Scientist: How does a nanobody grip a surface where acidic side chains crowd around a small hydrophobic patch? The target is an acyl carrier protein from an unclassified Kitasatospora.

Target: MSSHVHPDLAEILVTAFQVPTEEVRPTATLEELGLDSLAVIELADILAERLAVQVTEGELAAGSSLAAVSALLGDRTGAR

Starting nanobody, numbered sequentially along the chain: QVQLQESGGGLVQPGGSLRLSCAASGRTISDYYASWFRQAPGKEREFVAVALRRGRGTFYADSVQGRFTVSRDDAKNTVYLQMNSLKPEDTAVYYCAIAPYLASRYSNPYWGQGTQVTVSS

A model of the two together, with the target as the first chain:
């Protein structure tokens, strides 16, 4: 499990979804950050495009922590 | 500039089917989210379905899952909504929306003028 928030995930949350930087913590969930189902769909699509990974909206459930999402992204991007 | 024209609405009995079309002009829409929303009288507009950019997937509101299918034909620059097993609560004006972003703060969709769907005995 990642103990950090993936840098690209953090940037997208702050810039595209206007999540306050101080709320982007590994233990926070997407739901706690105010992302509804459409926002999660869009987040998954942005991540897939930006990181060249396969991430489905089911894997980015609203209850997923940022650490869990970051670990998922790390597993699929490999060395960048 | 994108211009959108919905068609295919009408009056249908419960359990019936309709197919809505949204023809886009002015710009190729393959790099855009293509969505359907609906608005019943006195209610806020609600999400129905989205076809992701470049055919990467589709998603539906819970209320229509399994009954509606969104699709796109990028060669015809057109988006479709196949509506099966229609219920009276599906009665609404249906809008096509085309946008480079879906729910992020940068979303600024192009909207069609809407097509009426009425499900009544």
């Amino acid at each position: 499990m990642s103990s950090h928030v993936h840098p690209d995930l953090a940037e997208i949350l702050v810039t595209a979804f206007q999540v306050p930087t101080e709320e982007v913590r590994p233990t926070a969930t997407l739901e706690e950050l105010g992302l509804d189902s459409l926002a999660v769909i869009e987040l998954a699509d942005i991540l897939a495009e930006r990181l060249a990974v396969q991430v489905t909206e089911g894997e980015l459930a609203a209850g997923s922590s940022l650490a869990a999402v970051s670990a998922l992204l790390g597993d699929r991007t490999g060395a960048r | 500039q994108v211009q959108l024209q919905e068609s295919g609405g009408g009056l249908v009995q419960p359990g019936g089917s309709l197919r809505l079309s949204c023809a886009a002009s002015g710009r190729t829409i393959s790099d855009y989210y293509a969505s359907w929303f609906r608005q019943a009288p006195g209610k806020e507009r609600e999400f129905v379905a989205v076809a992701l950019r470049r055919g990467r997937g589709t998603f539906y509101a819970d209320s229509v899952q399994g009954r509606f299918t969104v699709s796109r034909d990028d060669a015809k620059n057109t988006v479709y909504l196949q509506m099966n097993s229609l219920k009276p609560e599906d009665t609404a004006v249906y809008y096509c929306a085309i946008a480079p972003y879906l729910a992020s703060r940068y979303s600024n969709p192009y909207w069609g003028q809407g097509t009426q769907v009425t499900v009544s005995s």

Colleague: All structures and binding effects here are inferred by computation, not observed. Initially, the binder's Tyr33, Arg53 and Arg56 meet target Asp45, while its Phe47, Phe59 and Leu102 cover target Leu38 and Ile41. CDR3 hydrogen-bonds to target Glu42. Each design adds swaps to the parent, the best binder so far, and is compared with it.

Scientist: What happens with R56Y/L102M?

Colleague: Computed binding goes down sharply. In the parent, Arg56 in CDR2 forms a salt bridge with target Asp45, and Leu102 in CDR3 rests against target Leu38, Ile41 and Glu42. The variant has no reliable pose, so lost charge and altered packing are both suspects.

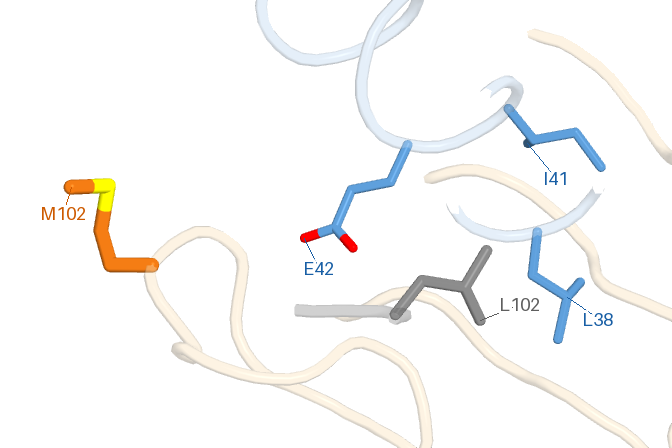
L102M overlaid on the parent's pose near target Leu38, Ile41 and Glu42, with the old side chain gray, the new one orange and target residues blue. In every panel, a dashed line is a polar contact in that particular model; some don't hold up in repeat predictions, and the text doesn't count them.

Scientist: And Y33S/R53F?

Colleague: That ranks lower. Tyr33 in CDR1 hydrogen-bonds to target Asp45, and Arg53 in CDR2 pairs with both Asp45 and Glu49. Serine is much shorter and phenylalanine is uncharged, which may matter, though the new placement is uncertain.

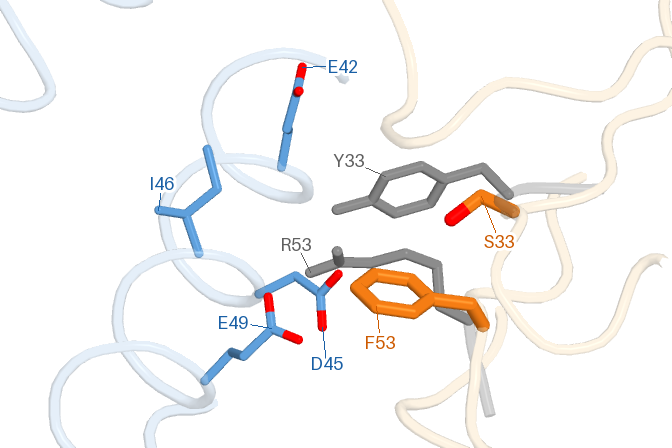
Y33S/R53F overlaid on the parent's pose near target Asp45 and Glu49.

Scientist: How about Y33V/F59Y?

Colleague: The calculation disfavors it and yields no dependable pose. Valine cannot supply Tyr33's hydrogen bond, and tyrosine adds a hydroxyl where CDR2's Phe59 lies against target Ile41 and Glu57. Either could be responsible.

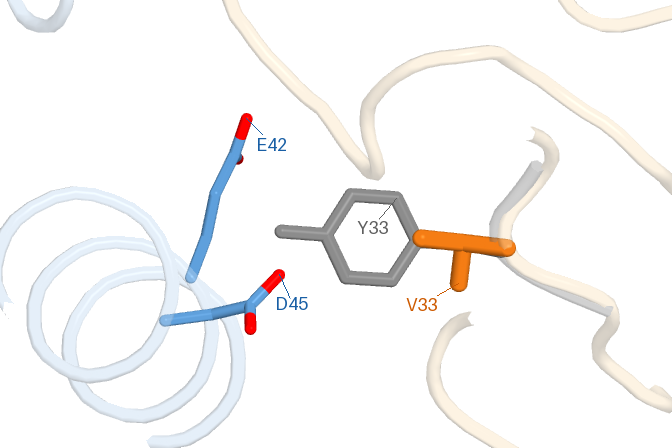
Y33V overlaid on the parent's pose near target Glu42 and Asp45.

Scientist: What does L52K/Y106P do?

Colleague: It ranks higher and becomes the parent. Leu52 in CDR2 only grazes target Ile41 and Asp45, whereas lysine lies against Asp45 and forms a salt bridge with Glu57. Pro106 in CDR3 is as peripheral as the tyrosine was. The new charge pair is a plausible cause, though the swaps come together.

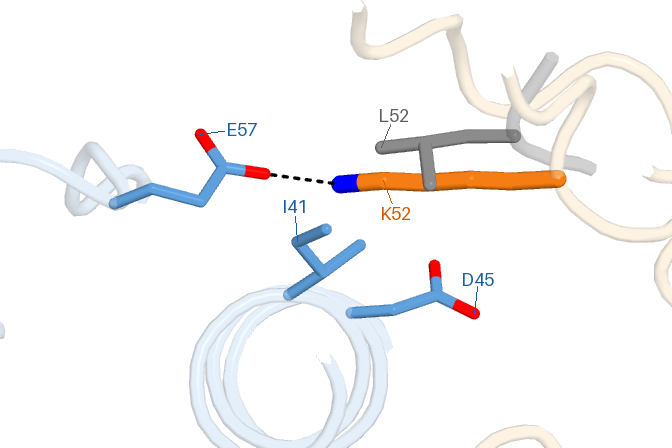
L52K beside target Ile41, Asp45 and Glu57.

Scientist: Where does Y33F/F59T land?

Colleague: Far below the parent, without a trustworthy pose. Phenylalanine lacks the hydroxyl that bonds to target Asp45, and threonine removes the ring covering target Ile41. Their effects cannot be separated.

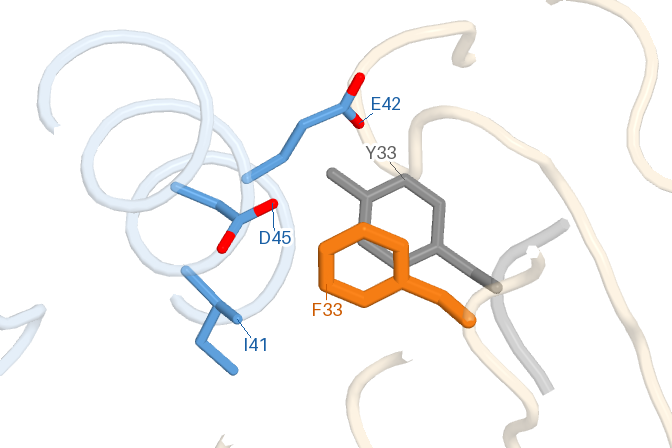
Y33F beside target Ile41, Glu42 and Asp45.

Scientist: What about Y101H/P106L, both in CDR3?

Colleague: This design is predicted to bind more tightly, and both swaps carry forward. Tyr101 only brushes target Glu42, but histidine hydrogen-bonds to it. Leu106 settles against target Phe17 and Gln18, adding packing that proline lacked. Nearby, the binder's Arg105 gains a bond to Phe17's backbone while its Ser104 loses some packing.

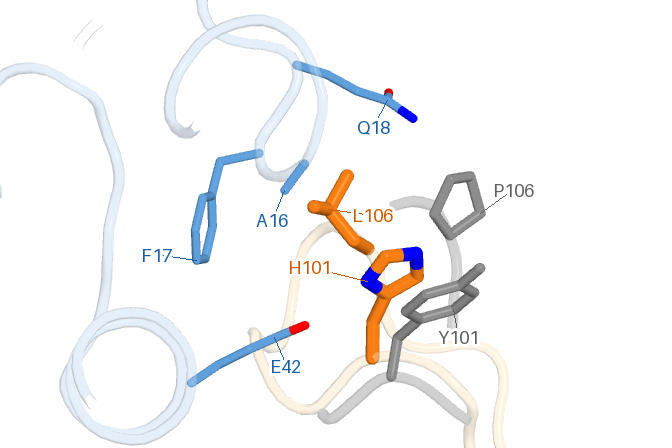
Y101H/P106L beside target Phe17, Gln18 and Glu42.

Scientist: And H101V/R105L?

Colleague: It scores far below the parent. Neither new side chain can donate a hydrogen bond, so the links to target Glu42 and the Phe17 backbone are presumably lost. No convincing pose emerges to confirm that.

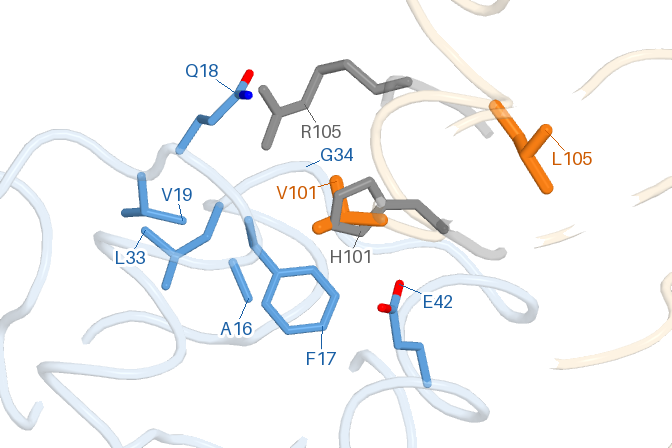
H101V/R105L beside target Phe17, Gln18 and Glu42.

Scientist: How does A103D fare?

Colleague: Computed binding goes up, making this the parent. Like alanine, Asp103 in CDR3 touches target Phe17 and Ala39 and bonds to Glu42 through its own backbone. The binder's Arg105 gains a hydrogen bond to the backbone of target Gly34. An acid is surprising on this acidic surface, and it may help indirectly by positioning the loop.

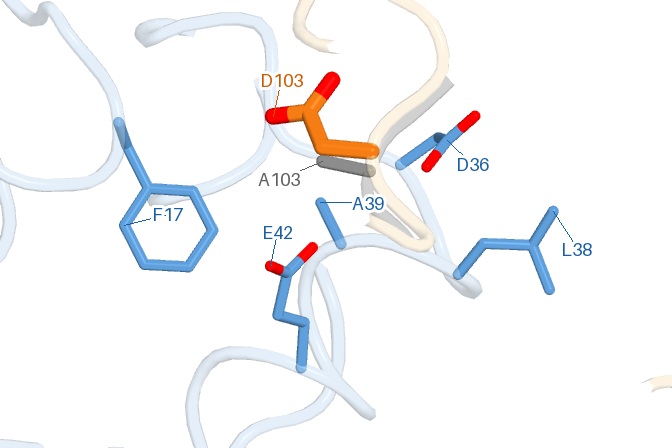
A103D beside target Phe17, Asp36, Ala39 and Glu42.

Scientist: What about R105I?

Colleague: The calculation strongly disfavors it, and this time a single swap is responsible. Arg105 bonds to the backbone of target Phe17 and Gly34. The variant's pose is unresolved, but isoleucine has neither the reach nor the donor groups, so that anchor is probably gone.

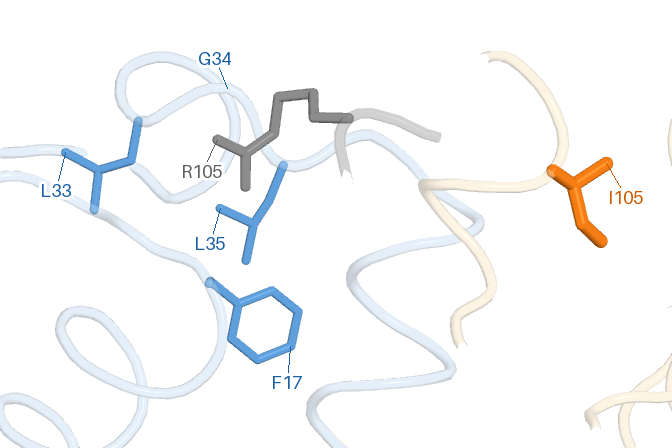
R105I overlaid on the parent's pose near target Phe17 and Gly34.

Scientist: And K52R/L102W?

Colleague: It is predicted to bind much more weakly, with no credible pose. Arginine keeps the charge that pairs with target Glu57, but tryptophan is much bulkier than the leucine fitted against target Leu38 and Ile41. Crowding is a reasonable guess.

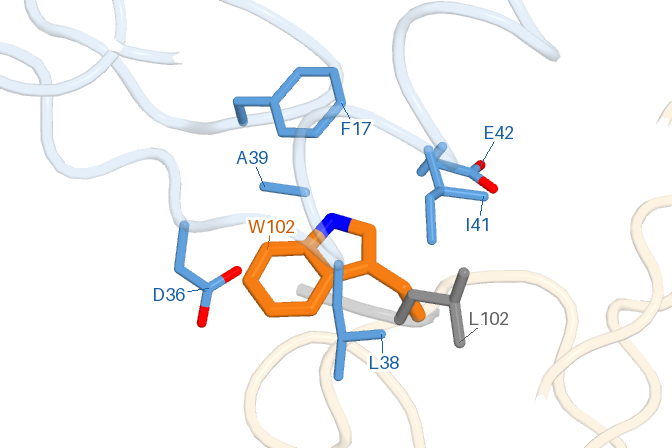
L102W beside target Leu38, Ile41 and Glu42.

Scientist: What comes of K52L/D103F?

Colleague: It ranks lower. Phe103 extends its contacts to target Gly34, Leu35 and Asp36, but the binder's Arg105 loses its bond to Gly34, and Leu52 cannot pair with target Glu57. The added packing apparently fails to repay those polar losses.

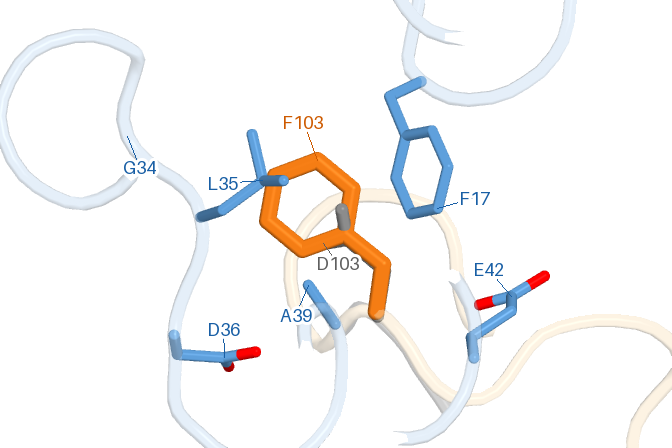
D103F beside target Phe17, Gly34, Leu35 and Asp36.

Scientist: How about K52R/R53K?

Colleague: Computed binding goes down. Arg52 forms salt bridges with both target Asp45 and Glu57, yet Lys53 makes no lasting contact, giving up arginine's bridges to Asp45 and Glu49. Total charge is unchanged, so reach and geometry seem to matter.

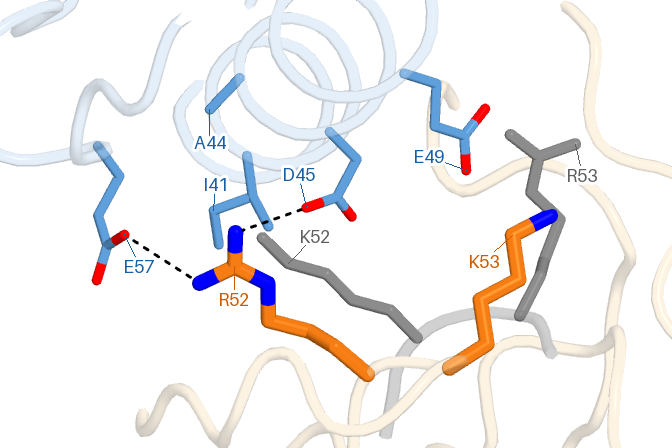
K52R/R53K beside target Asp45, Glu49 and Glu57.

Scientist: And K52L/H101L?

Colleague: That scores below the parent. Leu52 still touches target Asp45 but drops the Glu57 salt bridge, and Leu101 merely skims target Glu42 where histidine made a hydrogen bond. Both put hydrocarbon beside a carboxylate, the likely cost.

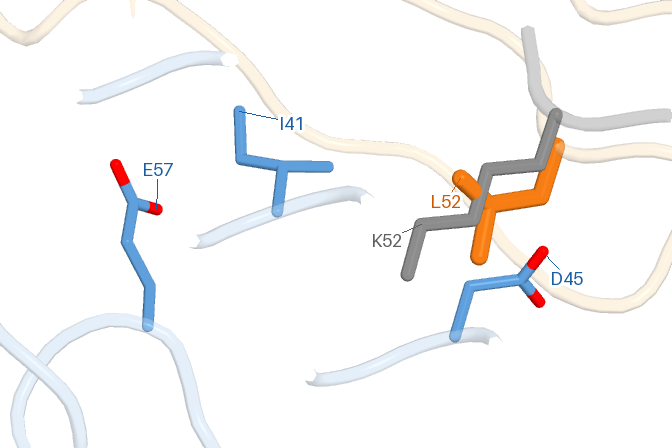
K52L beside target Ile41, Asp45 and Glu57.

Scientist: What does S30I/P100E do?

Colleague: It is favored by the calculation and becomes the parent. Position 30 in CDR1 has no persistent target contact before or after, and position 100 in CDR3 stays at the fringe of target Glu42. The contacts do not explain the gain.

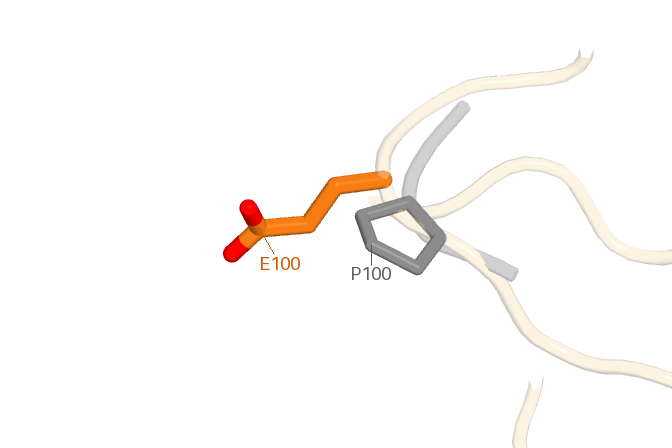
P100E, with no target residue near enough to draw.

Scientist: How does R56A/S104L compare?

Colleague: It ranks far lower. In this parent, Arg56 bridges target Asp45 and Glu49, and Ser104 in CDR3 hydrogen-bonds to target Asp36. Alanine hardly reaches Asp45, while leucine trades the Asp36 bonds for packing on target Leu38. Losing polar anchors in two loops probably explains the drop.

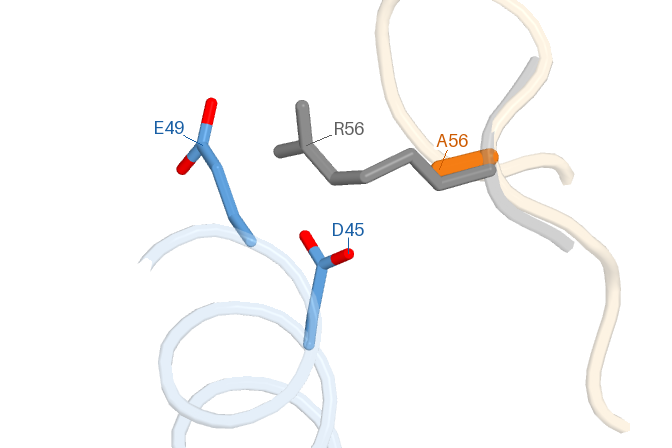
R56A beside target Asp45 and Glu49.

Scientist: And D103S/L106R?

Colleague: The calculation disfavors it. Serine keeps the main contacts of Asp103 and removes a negative charge near target Asp36. Arg106 bonds to the backbone of target Ala16, but gives up leucine's packing on Phe17, while the binder's Arg105 shifts from target Gly34 to Leu33. Those changes may outweigh any relief from repulsion.

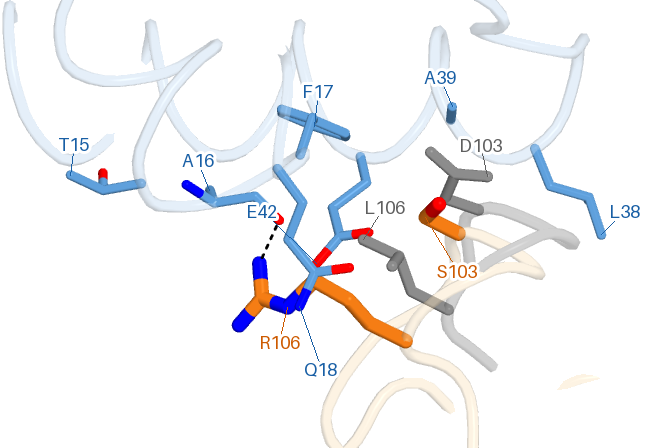
D103S/L106R beside target Ala16, Phe17 and Gln18.

Scientist: Which design is best overall?

Colleague: The one carrying S30I/L52K/P100E/Y101H/A103D/Y106L. It ranks far above the start, with a confidently predicted interface.

Final nanobody: QVQLQESGGGLVQPGGSLRLSCAASGRTIIDYYASWFRQAPGKEREFVAVAKRRGRGTFYADSVQGRFTVSRDDAKNTVYLQMNSLKPEDTAVYYCAIAEHLDSRLSNPYWGQGTQVTVSS

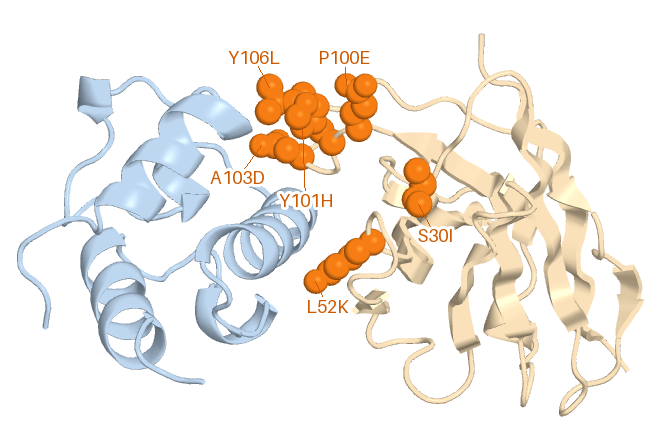
The final complex, with the target pale blue, the binder pale orange and side chains that differ from the start as orange spheres.

Scientist: So what does this target want from a binder?

Colleague: The predictions favor well-placed cations and hydrogen-bond donors around a snug hydrophobic center. The binder's Lys52, Arg53 and Arg56 meet target Glu57, Asp45 and Glu49. Its Tyr33, His101 and Ser104 bond to target Asp45, Glu42 and Asp36, respectively. Its Phe47, Phe59 and Leu102 cover target Leu38 and Ile41, and its Leu106 rests on Phe17.

The clearest single-swap evidence favors arginine at binder position 105, reaching the target backbone, and aspartate over alanine at 103. The other preferences are less certain, resting on contacts and paired swaps. The predictions argue against replacing polar anchors with hydrophobic side chains, adding bulk at 102, or treating lysine and arginine as interchangeable.